# Nanobody substitutions against a Polyangiaceae DUF4242 domain-containing protein

Target sequence: MHIAFVVHVVKGLDPEELLSDETKRETQAVLMSMEDAAKMGFSASGVQVKPGQEACLIVVAKRDAPWIARALEQHDKVAGFQQVDVNIG

Starting nanobody (VHH): QLQLQESGPGLVKPSETLSLTCTVSGGSGSSAFLLLSWIRQPPGKGLEWIGHIFDGVNTNYNPSLENRVTISVDTSKNQFSLKLSSVTAADTAVYYCARANSISGSRLYYDYRGQGTLVTVSS

Here is the predicted structure of the unmutated complex.
Amino acid sequence: MHIAFVVHVVKGLDPEELLSDETKRETQAVLMSMEDAAKMGFSASGVQVKPGQEACLIVVAKRDAPWIARALEQHDKVAGFQQVDVNIG
Amino acid sequence: QLQLQESGPGLVKPSETLSLTCTVSGGSGSSAFLLLSWIRQPPGKGLEWIGHIFDGVNTNYNPSLENRVTISVDTSKNQFSLKLSSVTAADTAVYYCARANSISGSRLYYDYRGQGTLVTVSS
């Protein structure tokens, strides 16, 4: 079972920099822009992006969600995030 | 450490279907299968994205190939596959399977890739 984080970041941040290489390797998380997530059928229609910010998606196994949340809480370029359940496809 | 390995015939006749399988091992459960791609490199040319599959069901294909390509996953065998129909000599290439950890602007960023397998389309 997978979950997703909708993550609000400072505009210009490379989304690939949200997670360390170790975290990506250990969790096998997938990061995507909200535009690409929408193309994959994830609903982004209600996401409100503040000026100077962007949104992206991190998809991960539910068991690894606490690790991802902790990493995001400690990231100085993350303005906020929320966890959602994922039903894609 | 996640590992990917391509398998399938190295020689395919024109007009037939090229069929390859990628076996995924060493991953952390179902997350290793979240975003998987086939790419190829024709002789003397750059890498060409063929398509990808997200979460075992959501497929996206290179528009130049989309009417001939099928990508599917069999998680019970830890495999995903490529079928490319109606091949010609232009389809001769080294084929790679790959796992991506991100996608942005429709560009995939791969963290694991197989060694590649040469498929020659010839009479």
């Amino acid at each position: 079972m997978h979950i997703a984080f909708v993550v609000h970041v400072v505009k210009g941040l490379d989304p690939e920099e949200l997670l360390s290489d170790e975290t990506k390797r250990e969790t096998q998380a997938v990061l995507m822009s909200m535009e690409d997530a929408a193309k994959m059928g994830f609903s982004a229609s209600g996401v409100q992006v503040k000026p100077g910010q962007e949104a992206c998606l991190i998809v991960v196994a539910k068991r690894d969600a606490p690790w991802i949340a902790r990493a995001l809480e400690q990231h100085d370029k993350v303005a906020g995030f929320q966890q959602v359940d994922v039903n894609i496809g | 450490q996640l590992q990917l390995q391509e398998s399938g015939p190295g020689l395919v006749k024109p007009s037939e279907t090229l069929s390859l399988t990628c076996t995924v091992s060493g991953g952390s459960g179902s997350s290793a299968f979240l975003l998987l791609s086939w790419i190829r490199q024709p002789p003397g040319k750059g890498l060409e994205w063929i398509g990808h599959i997200f979460d075992g069901v959501n497929t996206n294909y290179n528009p130049s190939l989309e009417n001939r390509v099928t990508i599917s996953v069999d998680t019970s065998k830890n495999q995903f596959s490529l079928k490319l129909s109606s091949v010609t000599a232009a389809d001769t290439a080294v084929y790679y399977c790959a796992r991506a950890n991100s996608i942005s602007g429709s560009r995939l960023y791969y963290d694991y890739r197989g060694q590649g397998t040469l498929v020659t389309v010839s009479s």

The site on this DUF4242 protein centres on strand residues His2, Val30 to Ser33 and Val59, together with helical Asp36 and Met40 and loop residues Gln28 and Ile88. Numbering is sequential along each chain and follows no antibody scheme.

All structures and binding effects here are computed predictions, not measurements. Each round modifies the template, meaning the best design so far. Below, target residues are labelled as such, and all others belong to the nanobody.

## Round 1: Asn101Asp + Ser102Glu

In CDR3, Asn101 pairs backbones with target Leu31, while Ser102 rests against that leucine and hydrogen-bonds to target Glu16. Relative to the template, the pair greatly weakens the predicted association. No reliable pose emerges. Two new carboxylates near target Glu16 may cause repulsion, but their effects cannot be separated.

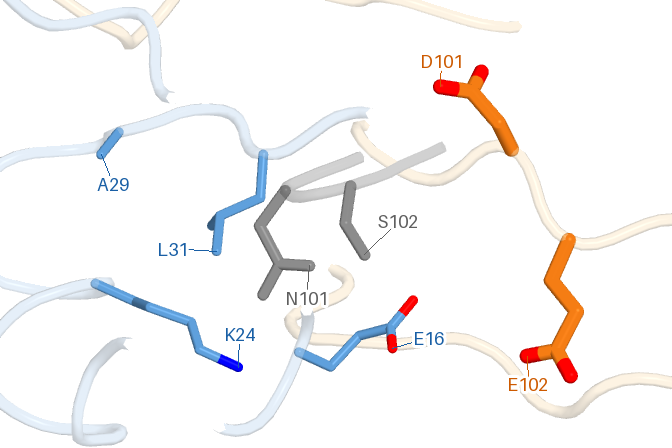
Asn101Asp + Ser102Glu near target Glu16 and Leu31, with old side chains gray, new ones orange and target residues blue. These views use one predicted model apiece and draw its polar contacts as dashes; the text counts only contacts that most of the models share.

## Round 2: Ile103Val

Ile103 in CDR3 pairs backbones with target Leu31 and Ser33 and lies against target Met32, Asp36 and Met40. It would seem that valine leaves predicted affinity much lower. The complex cannot be modelled with confidence, and the contacts do not explain why one carbon matters so much.

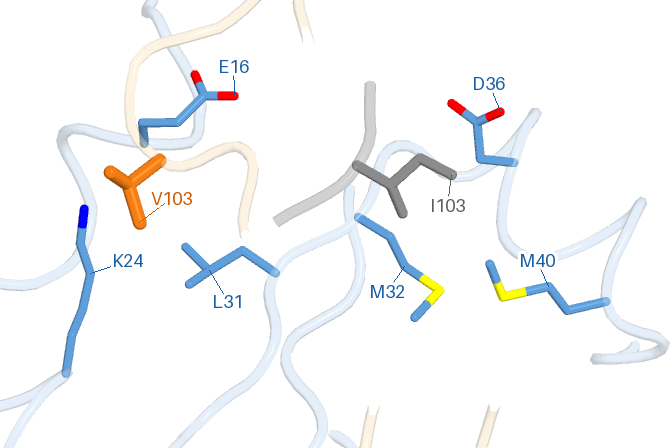
Ile103Val beside target Leu31, Met32, Asp36 and Met40.

## Round 3: Ile103Val + Ser106Gly

The same valine now accompanies a change at Ser106, which hydrogen-bonds to target Asp36 and Lys39. The pair is likely an improvement in binding and enters the template.

Val103 keeps the isoleucine's contacts, and Gly106 retains only a backbone bond to target Asp36. Leu35 and Val57 gain packing against target Met40 and Ile88, respectively. Comparison with round 2 credits glycine with the recovery, perhaps because its flexibility lets the loop settle around valine.

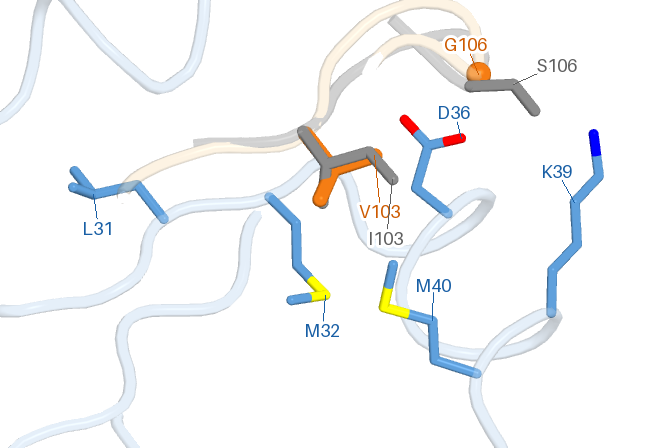
Ile103Val + Ser106Gly with target Met32, Asp36, Lys39 and Met40.

## Round 4: Asn101Asp + Ser104Gly

Asn101 holds the backbone of target Leu31, and Ser104 in CDR3 only grazes target Asp14, Pro15 and Asp36. Note on this pair: predicted binding goes down. Asp101 preserves the backbone bond, while Gly104 brushes only target Asp36. Another glycine may loosen the loop too much, although neither substitution is isolated.

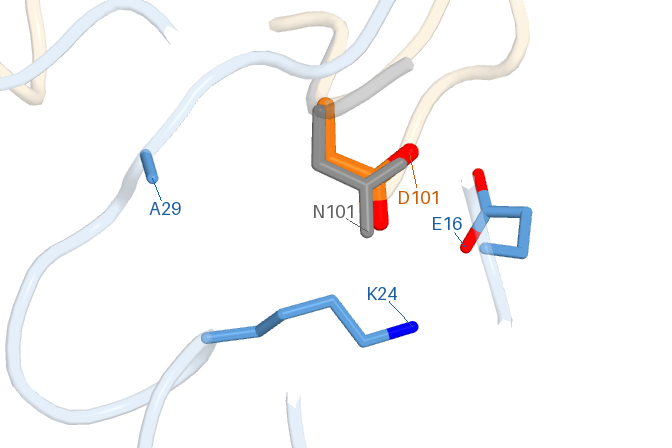
Asn101Asp near target Glu16, Lys24 and Ala29.

## Round 5: Ser30Asn + Arg99Val

Ser30 in CDR1 lightly touches target His2, while Arg99 in CDR3 lies along target Gln28 and hydrogen-bonds to its backbone. The change seems to hurt predicted binding badly, leaving no trustworthy pose. Valine cannot supply arginine's reach or side-chain hydrogen bond, a plausible cause, though Asn30 may contribute.

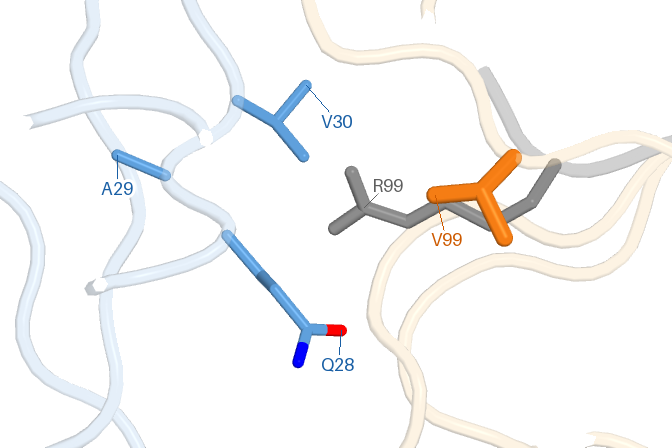
Arg99Val beside target Gln28, Ala29 and Val30.

## Round 6: Val57Glu + Ser104Arg

Val57 in CDR2 leans on target Ile88, and Ser104 skims target Asp14, Pro15 and Asp36. Relative to the template, these substitutions weaken the modelled association. Arg104 forms a salt bridge with target Asp14, but Glu57 finds no lasting partner and Val103 loses target Met40. The charge pair apparently fails to repay the lost nonpolar packing.

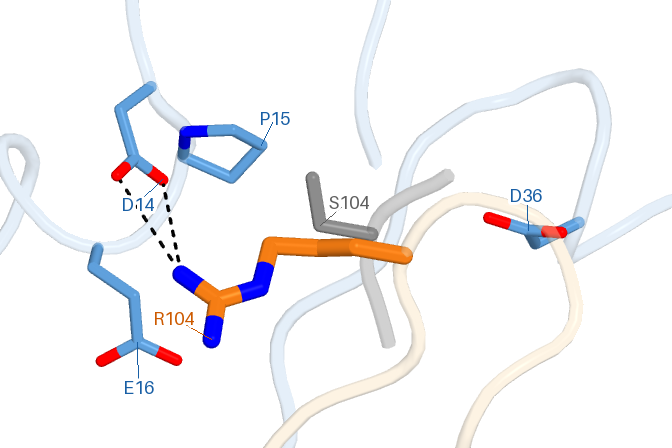
Ser104Arg among target Asp14, Pro15, Glu16 and Asp36.

## Round 7: Ser104Asn

Ser104, at the fringe of target Asp14, Pro15 and Asp36, now changes alone. Asparagine would seem to leave computed affinity far lower. Without a dependable pose, the cause is uncertain, though a polar amide may shed water here without finding partners.

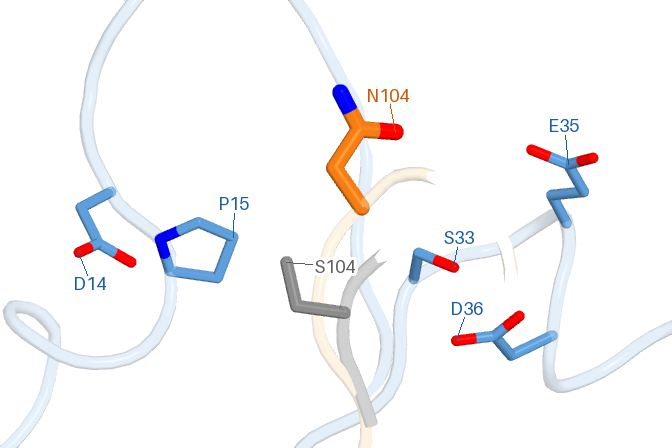
Ser104Asn near target Asp14, Pro15, Ser33 and Asp36.

## Round 8: Ser104Phe

The same loosely engaged serine becomes aromatic. Ser104Phe is a predicted improvement and is carried forward. The ring packs against target Pro15, Leu31, Met32 and Ser33, probably burying surface that serine is too small to cover.

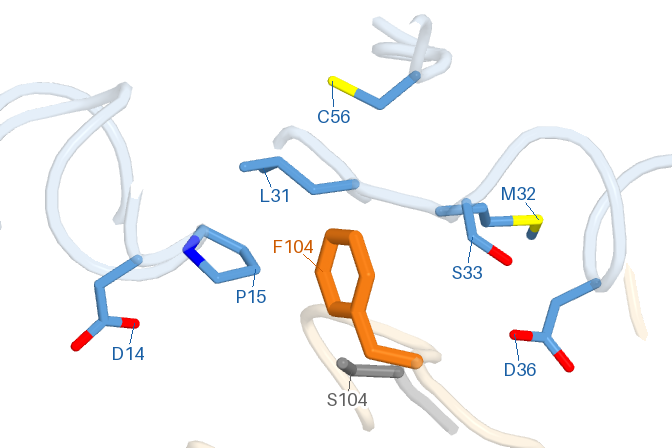
Ser104Phe with target Pro15, Leu31, Met32 and Ser33.

## Round 9: Leu34Ser

Leu34 in CDR1 sits on the strand surface formed by target His2, Val30 and Val59. Note on Leu34Ser: expected binding drops sharply. The nanobody can no longer be placed reliably. A small hydroxyl side chain presumably leaves this largely hydrophobic patch uncovered.

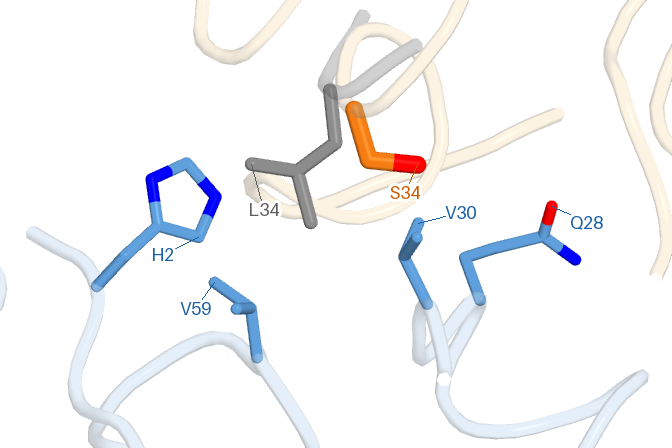
Leu34Ser beside target His2, Val30 and Val59.

## Round 10: Asn58Val + Gly105Arg

Asn58 in CDR2 touches target Met40 and hydrogen-bonds to its backbone, while the backbone of Gly105 bonds to target Asp36. The change seems to do little to predicted binding, so the template stays.

Val58 packs against target Met40 and Ile88 without the hydrogen bond, and Arg105 keeps the backbone contact. Asp55 replaces Ser31 as a hydrogen-bond partner of target His2. These gains and losses may cancel.

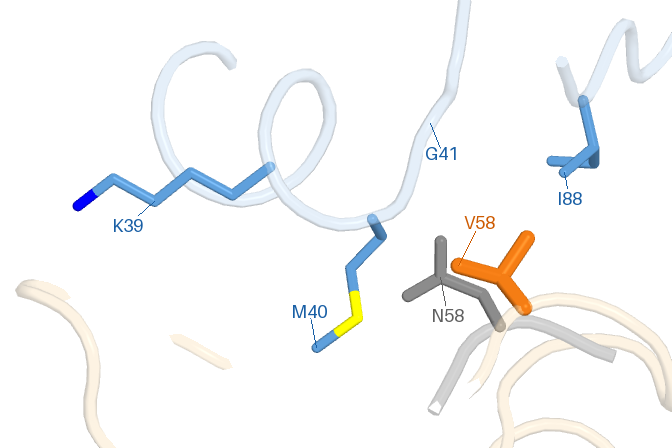
Asn58Val near target Met40, Gly41 and Ile88.

## Round 11: Asp55Leu + Asn101Asp

Asp55 in CDR2 scarcely reaches target His2, Val86 and Ile88, and Asn101 pairs with target Leu31. Relative to the template, the two strengthen the predicted association, and both are kept.

Leu55 now packs against all three of those neighbours and Asp101 retains the pairing, though Ser31 loses a backbone bond to target His2. A hydrophobic side chain meeting a mostly nonpolar patch is a plausible reason, but neither substitution is tested alone.

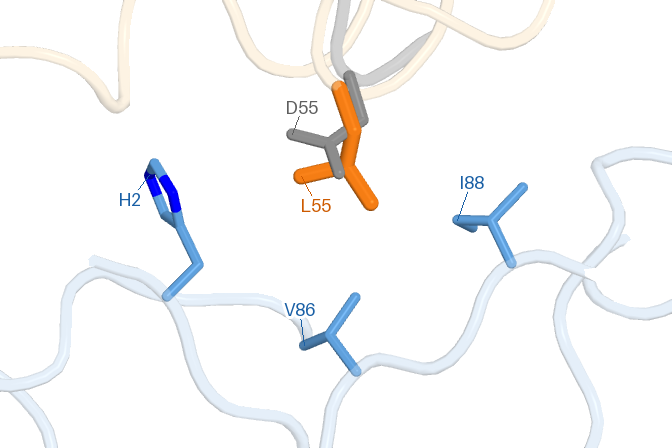
Asp55Leu with target His2, Val86 and Ile88.

## Round 12: Gly29Met + Ser102Asn

Gly29 in CDR1 brushes target Arg63, and Ser102 rests on target Leu31. It would seem that the pair leaves modelled affinity lower. Met29 makes no stable contact, while Asn102 keeps the packing and adds a hydrogen bond to target Glu16. CDR1 contacts rearrange, with Ser30 and Ser31 losing side-chain bonds to target His2, which may outweigh the additions.

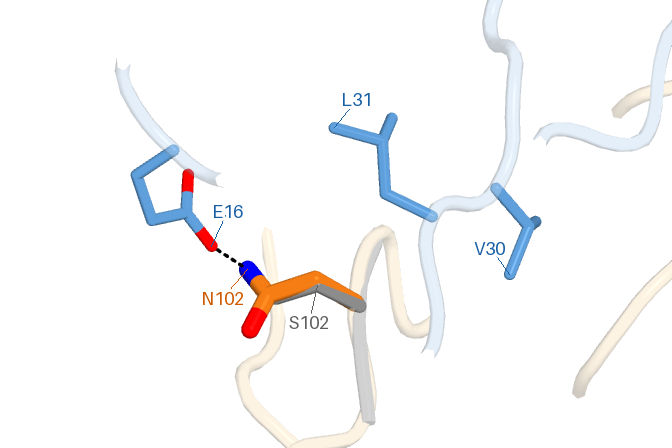
Ser102Asn beside target Glu16, Val30 and Leu31.

## Round 13: Phe104Arg + Leu108Gly

Phe104 covers target Pro15 and Leu31 to Ser33, whereas Leu108 hardly meets target Met40. This pair is likely a major setback for binding. Arg104 bridges to target Asp14 and Gly108 has no steady partner. Ser102 loses its packing against target Leu31, and Val103 its backbone bond to target Ser33, suggesting that CDR3 sits less snugly along the strand.

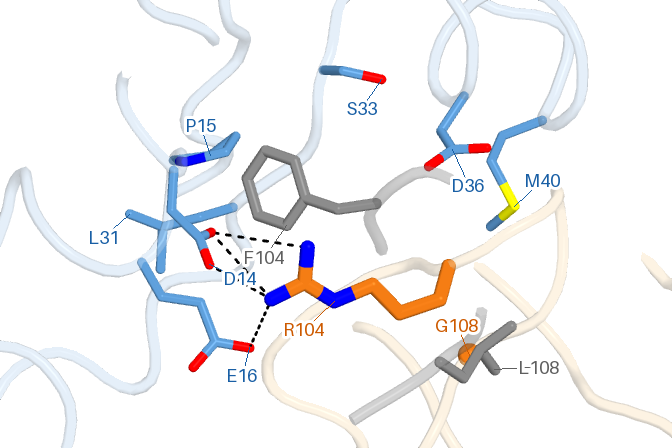
Phe104Arg + Leu108Gly with target Asp14, Pro15, Leu31, Ser33 and Met40.

## Round 14: Asp101Val + Val103Ile

Both residues pair backbones with target Leu31, and Val103 also contacts target Met32, Ser33, Asp36 and Met40. Note on this combination: computed binding goes down. Both positions keep their contacts, while Ser28 loses a backbone bond to target Gln28 and Ser102 gains a bond to target Glu16. These shifts offer no clear explanation.

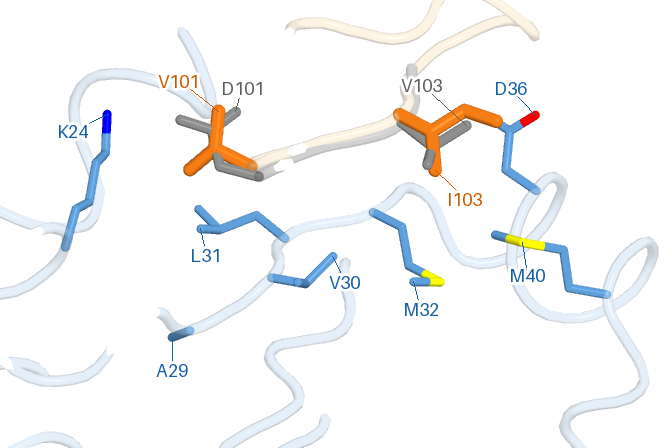
Asp101Val + Val103Ile near target Leu31, Met32, Asp36 and Met40.

## Round 15: Val103Ile

Val103, lying against target Met32, Asp36 and Met40, now changes alone. The change seems to do nothing appreciable to predicted binding, and valine stays. Isoleucine makes the same contacts, so either residue appears to fit in this Gly106 template. That points to Asp101Val as the liability in round 14.

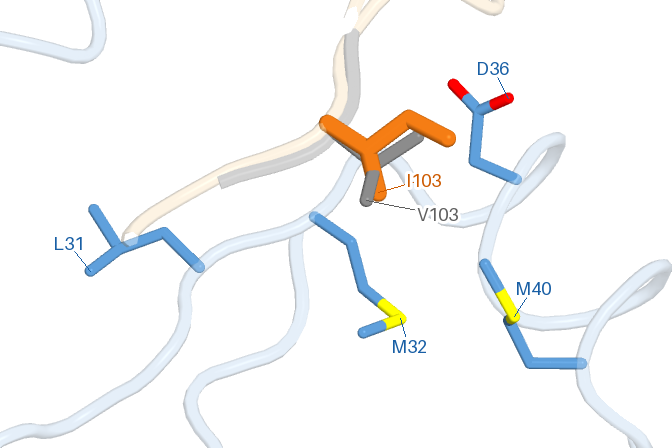
Val103Ile beside target Leu31, Met32, Asp36 and Met40.

## Round 16: Ser30Thr

In the current template, Ser30 hydrogen-bonds to target His2. Threonine leaves the modelled association essentially unaltered and is not adopted. Thr30 only grazes the histidine, suggesting that this hydrogen bond contributes little.

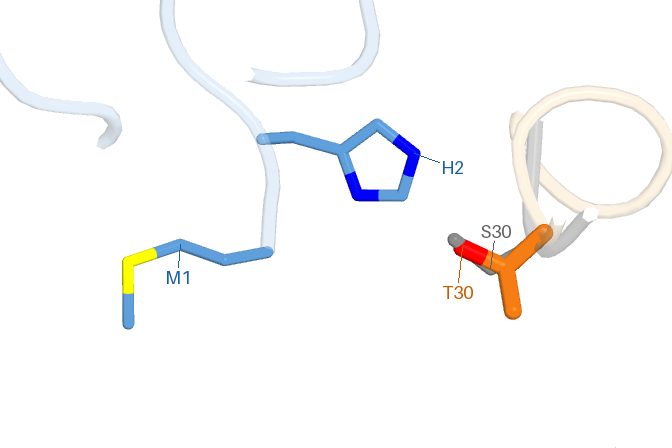
Ser30Thr next to target Met1 and His2.

## Round 17: Phe104Ser + Gly105Arg

Phe104 lies over target Pro15 and Leu31 to Ser33, and Gly105 bonds to target Asp36. The pair is likely a wash for binding, and the template stands.

Ser104 gives up the ring's packing, while Arg105 keeps the backbone bond. Elsewhere, Ser28 gains a bond to target Arg63, Leu55 and Val57 engage target Gly89, and Ser30 and Ser31 lose contacts. The new interactions may compensate, so phenylalanine appears dispensable in this setting.

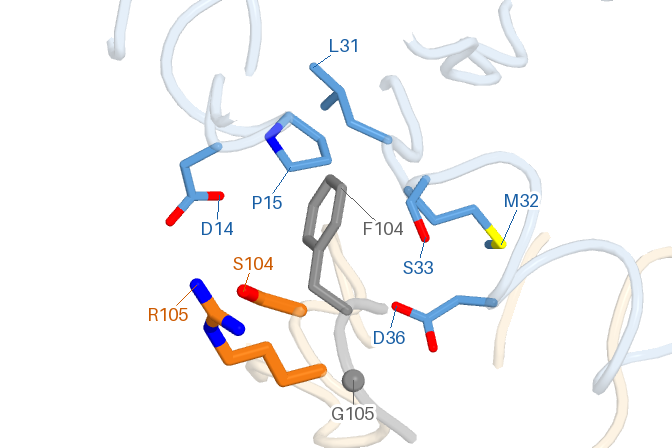
Phe104Ser + Gly105Arg with target Pro15, Leu31, Ser33 and Asp36.

## Round 18: Asp101Gly + Leu108Ile

Asp101 pairs with target Leu31, and Leu108 sits at the edge of target Met40. Note on this pair: predicted binding stays put, as does the template. Ile108 has no persistent contact. Gly101 preserves the backbone bond, which suggests that the aspartate side chain is not required.

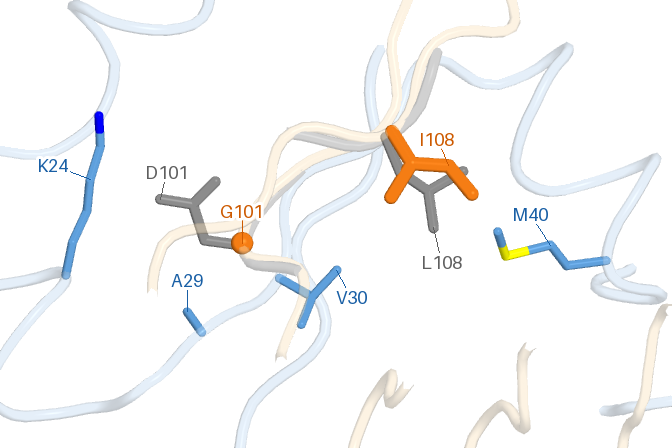
Asp101Gly + Leu108Ile near target Lys24, Ala29, Val30 and Met40.

## Round 19: Ser28Tyr

Ser28 in CDR1 hydrogen-bonds to target Glu26, Gln28 and Arg63. The change seems to make little difference to computed binding and is not kept. Tyr28 lies against target Arg63 and hydrogen-bonds to it, apparently an even trade for the serine's polar network.

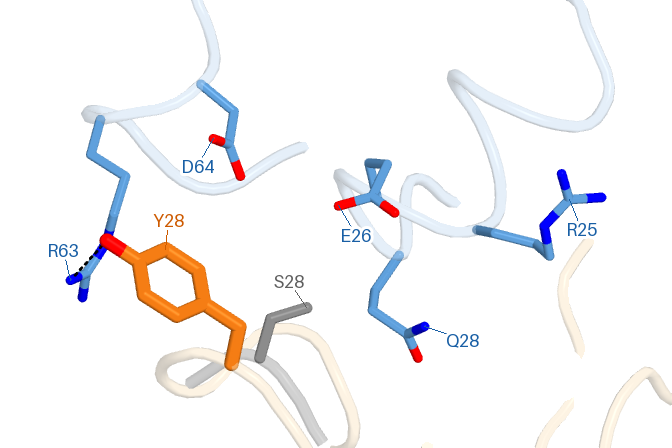
Ser28Tyr among target Glu26, Gln28 and Arg63.

## Asp55Leu + Asn101Asp + Ile103Val + Ser104Phe + Ser106Gly

The best design is the template from round 11, which is predicted to bind far better than the start and has a confidently modelled interface.

Final sequence: QLQLQESGPGLVKPSETLSLTCTVSGGSGSSAFLLLSWIRQPPGKGLEWIGHIFLGVNTNYNPSLENRVTISVDTSKNQFSLKLSSVTAADTAVYYCARADSVFGGRLYYDYRGQGTLVTVSS

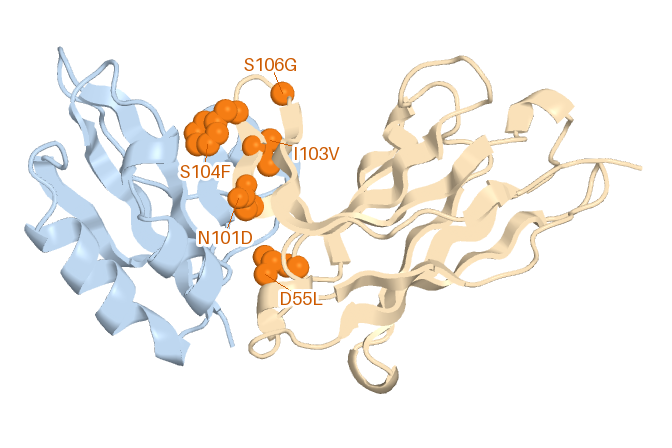
The final complex, with the target pale blue, the nanobody pale orange and side chains that differ from the start as orange spheres.

## What this target wants from a binder

The predictions favor a CDR3 whose backbone pairs with target Leu31 and Ser33 through positions 101 and 103 and meets target Asp36 through 105 and 106. With glycine at 106, position 103 accepts valine or isoleucine. Asparagine, aspartate and glycine can each serve at 101, where valine fares worse. Phenylalanine is the preferred single substitution at 104, although serine alongside Arg105 does about as well.

They also favor hydrophobic cover from the other loops: Leu34 on target Val30 and Val59, the unvaried Phe54 on target Met32, Met40, Val59 and Ile88, and probably Leu55 on target His2, Val86 and Ile88. Arg99 is best left against target Gln28, while positions 28 and 30 tolerate tyrosine and threonine, respectively.

The changes to avoid, on these predictions, are serine at 34, asparagine at 104, Val103 with Ser106, and acids at both 101 and 102. Both variants carrying Arg104 also lose ground, so a salt bridge to target Asp14 looks like poor compensation for lost packing.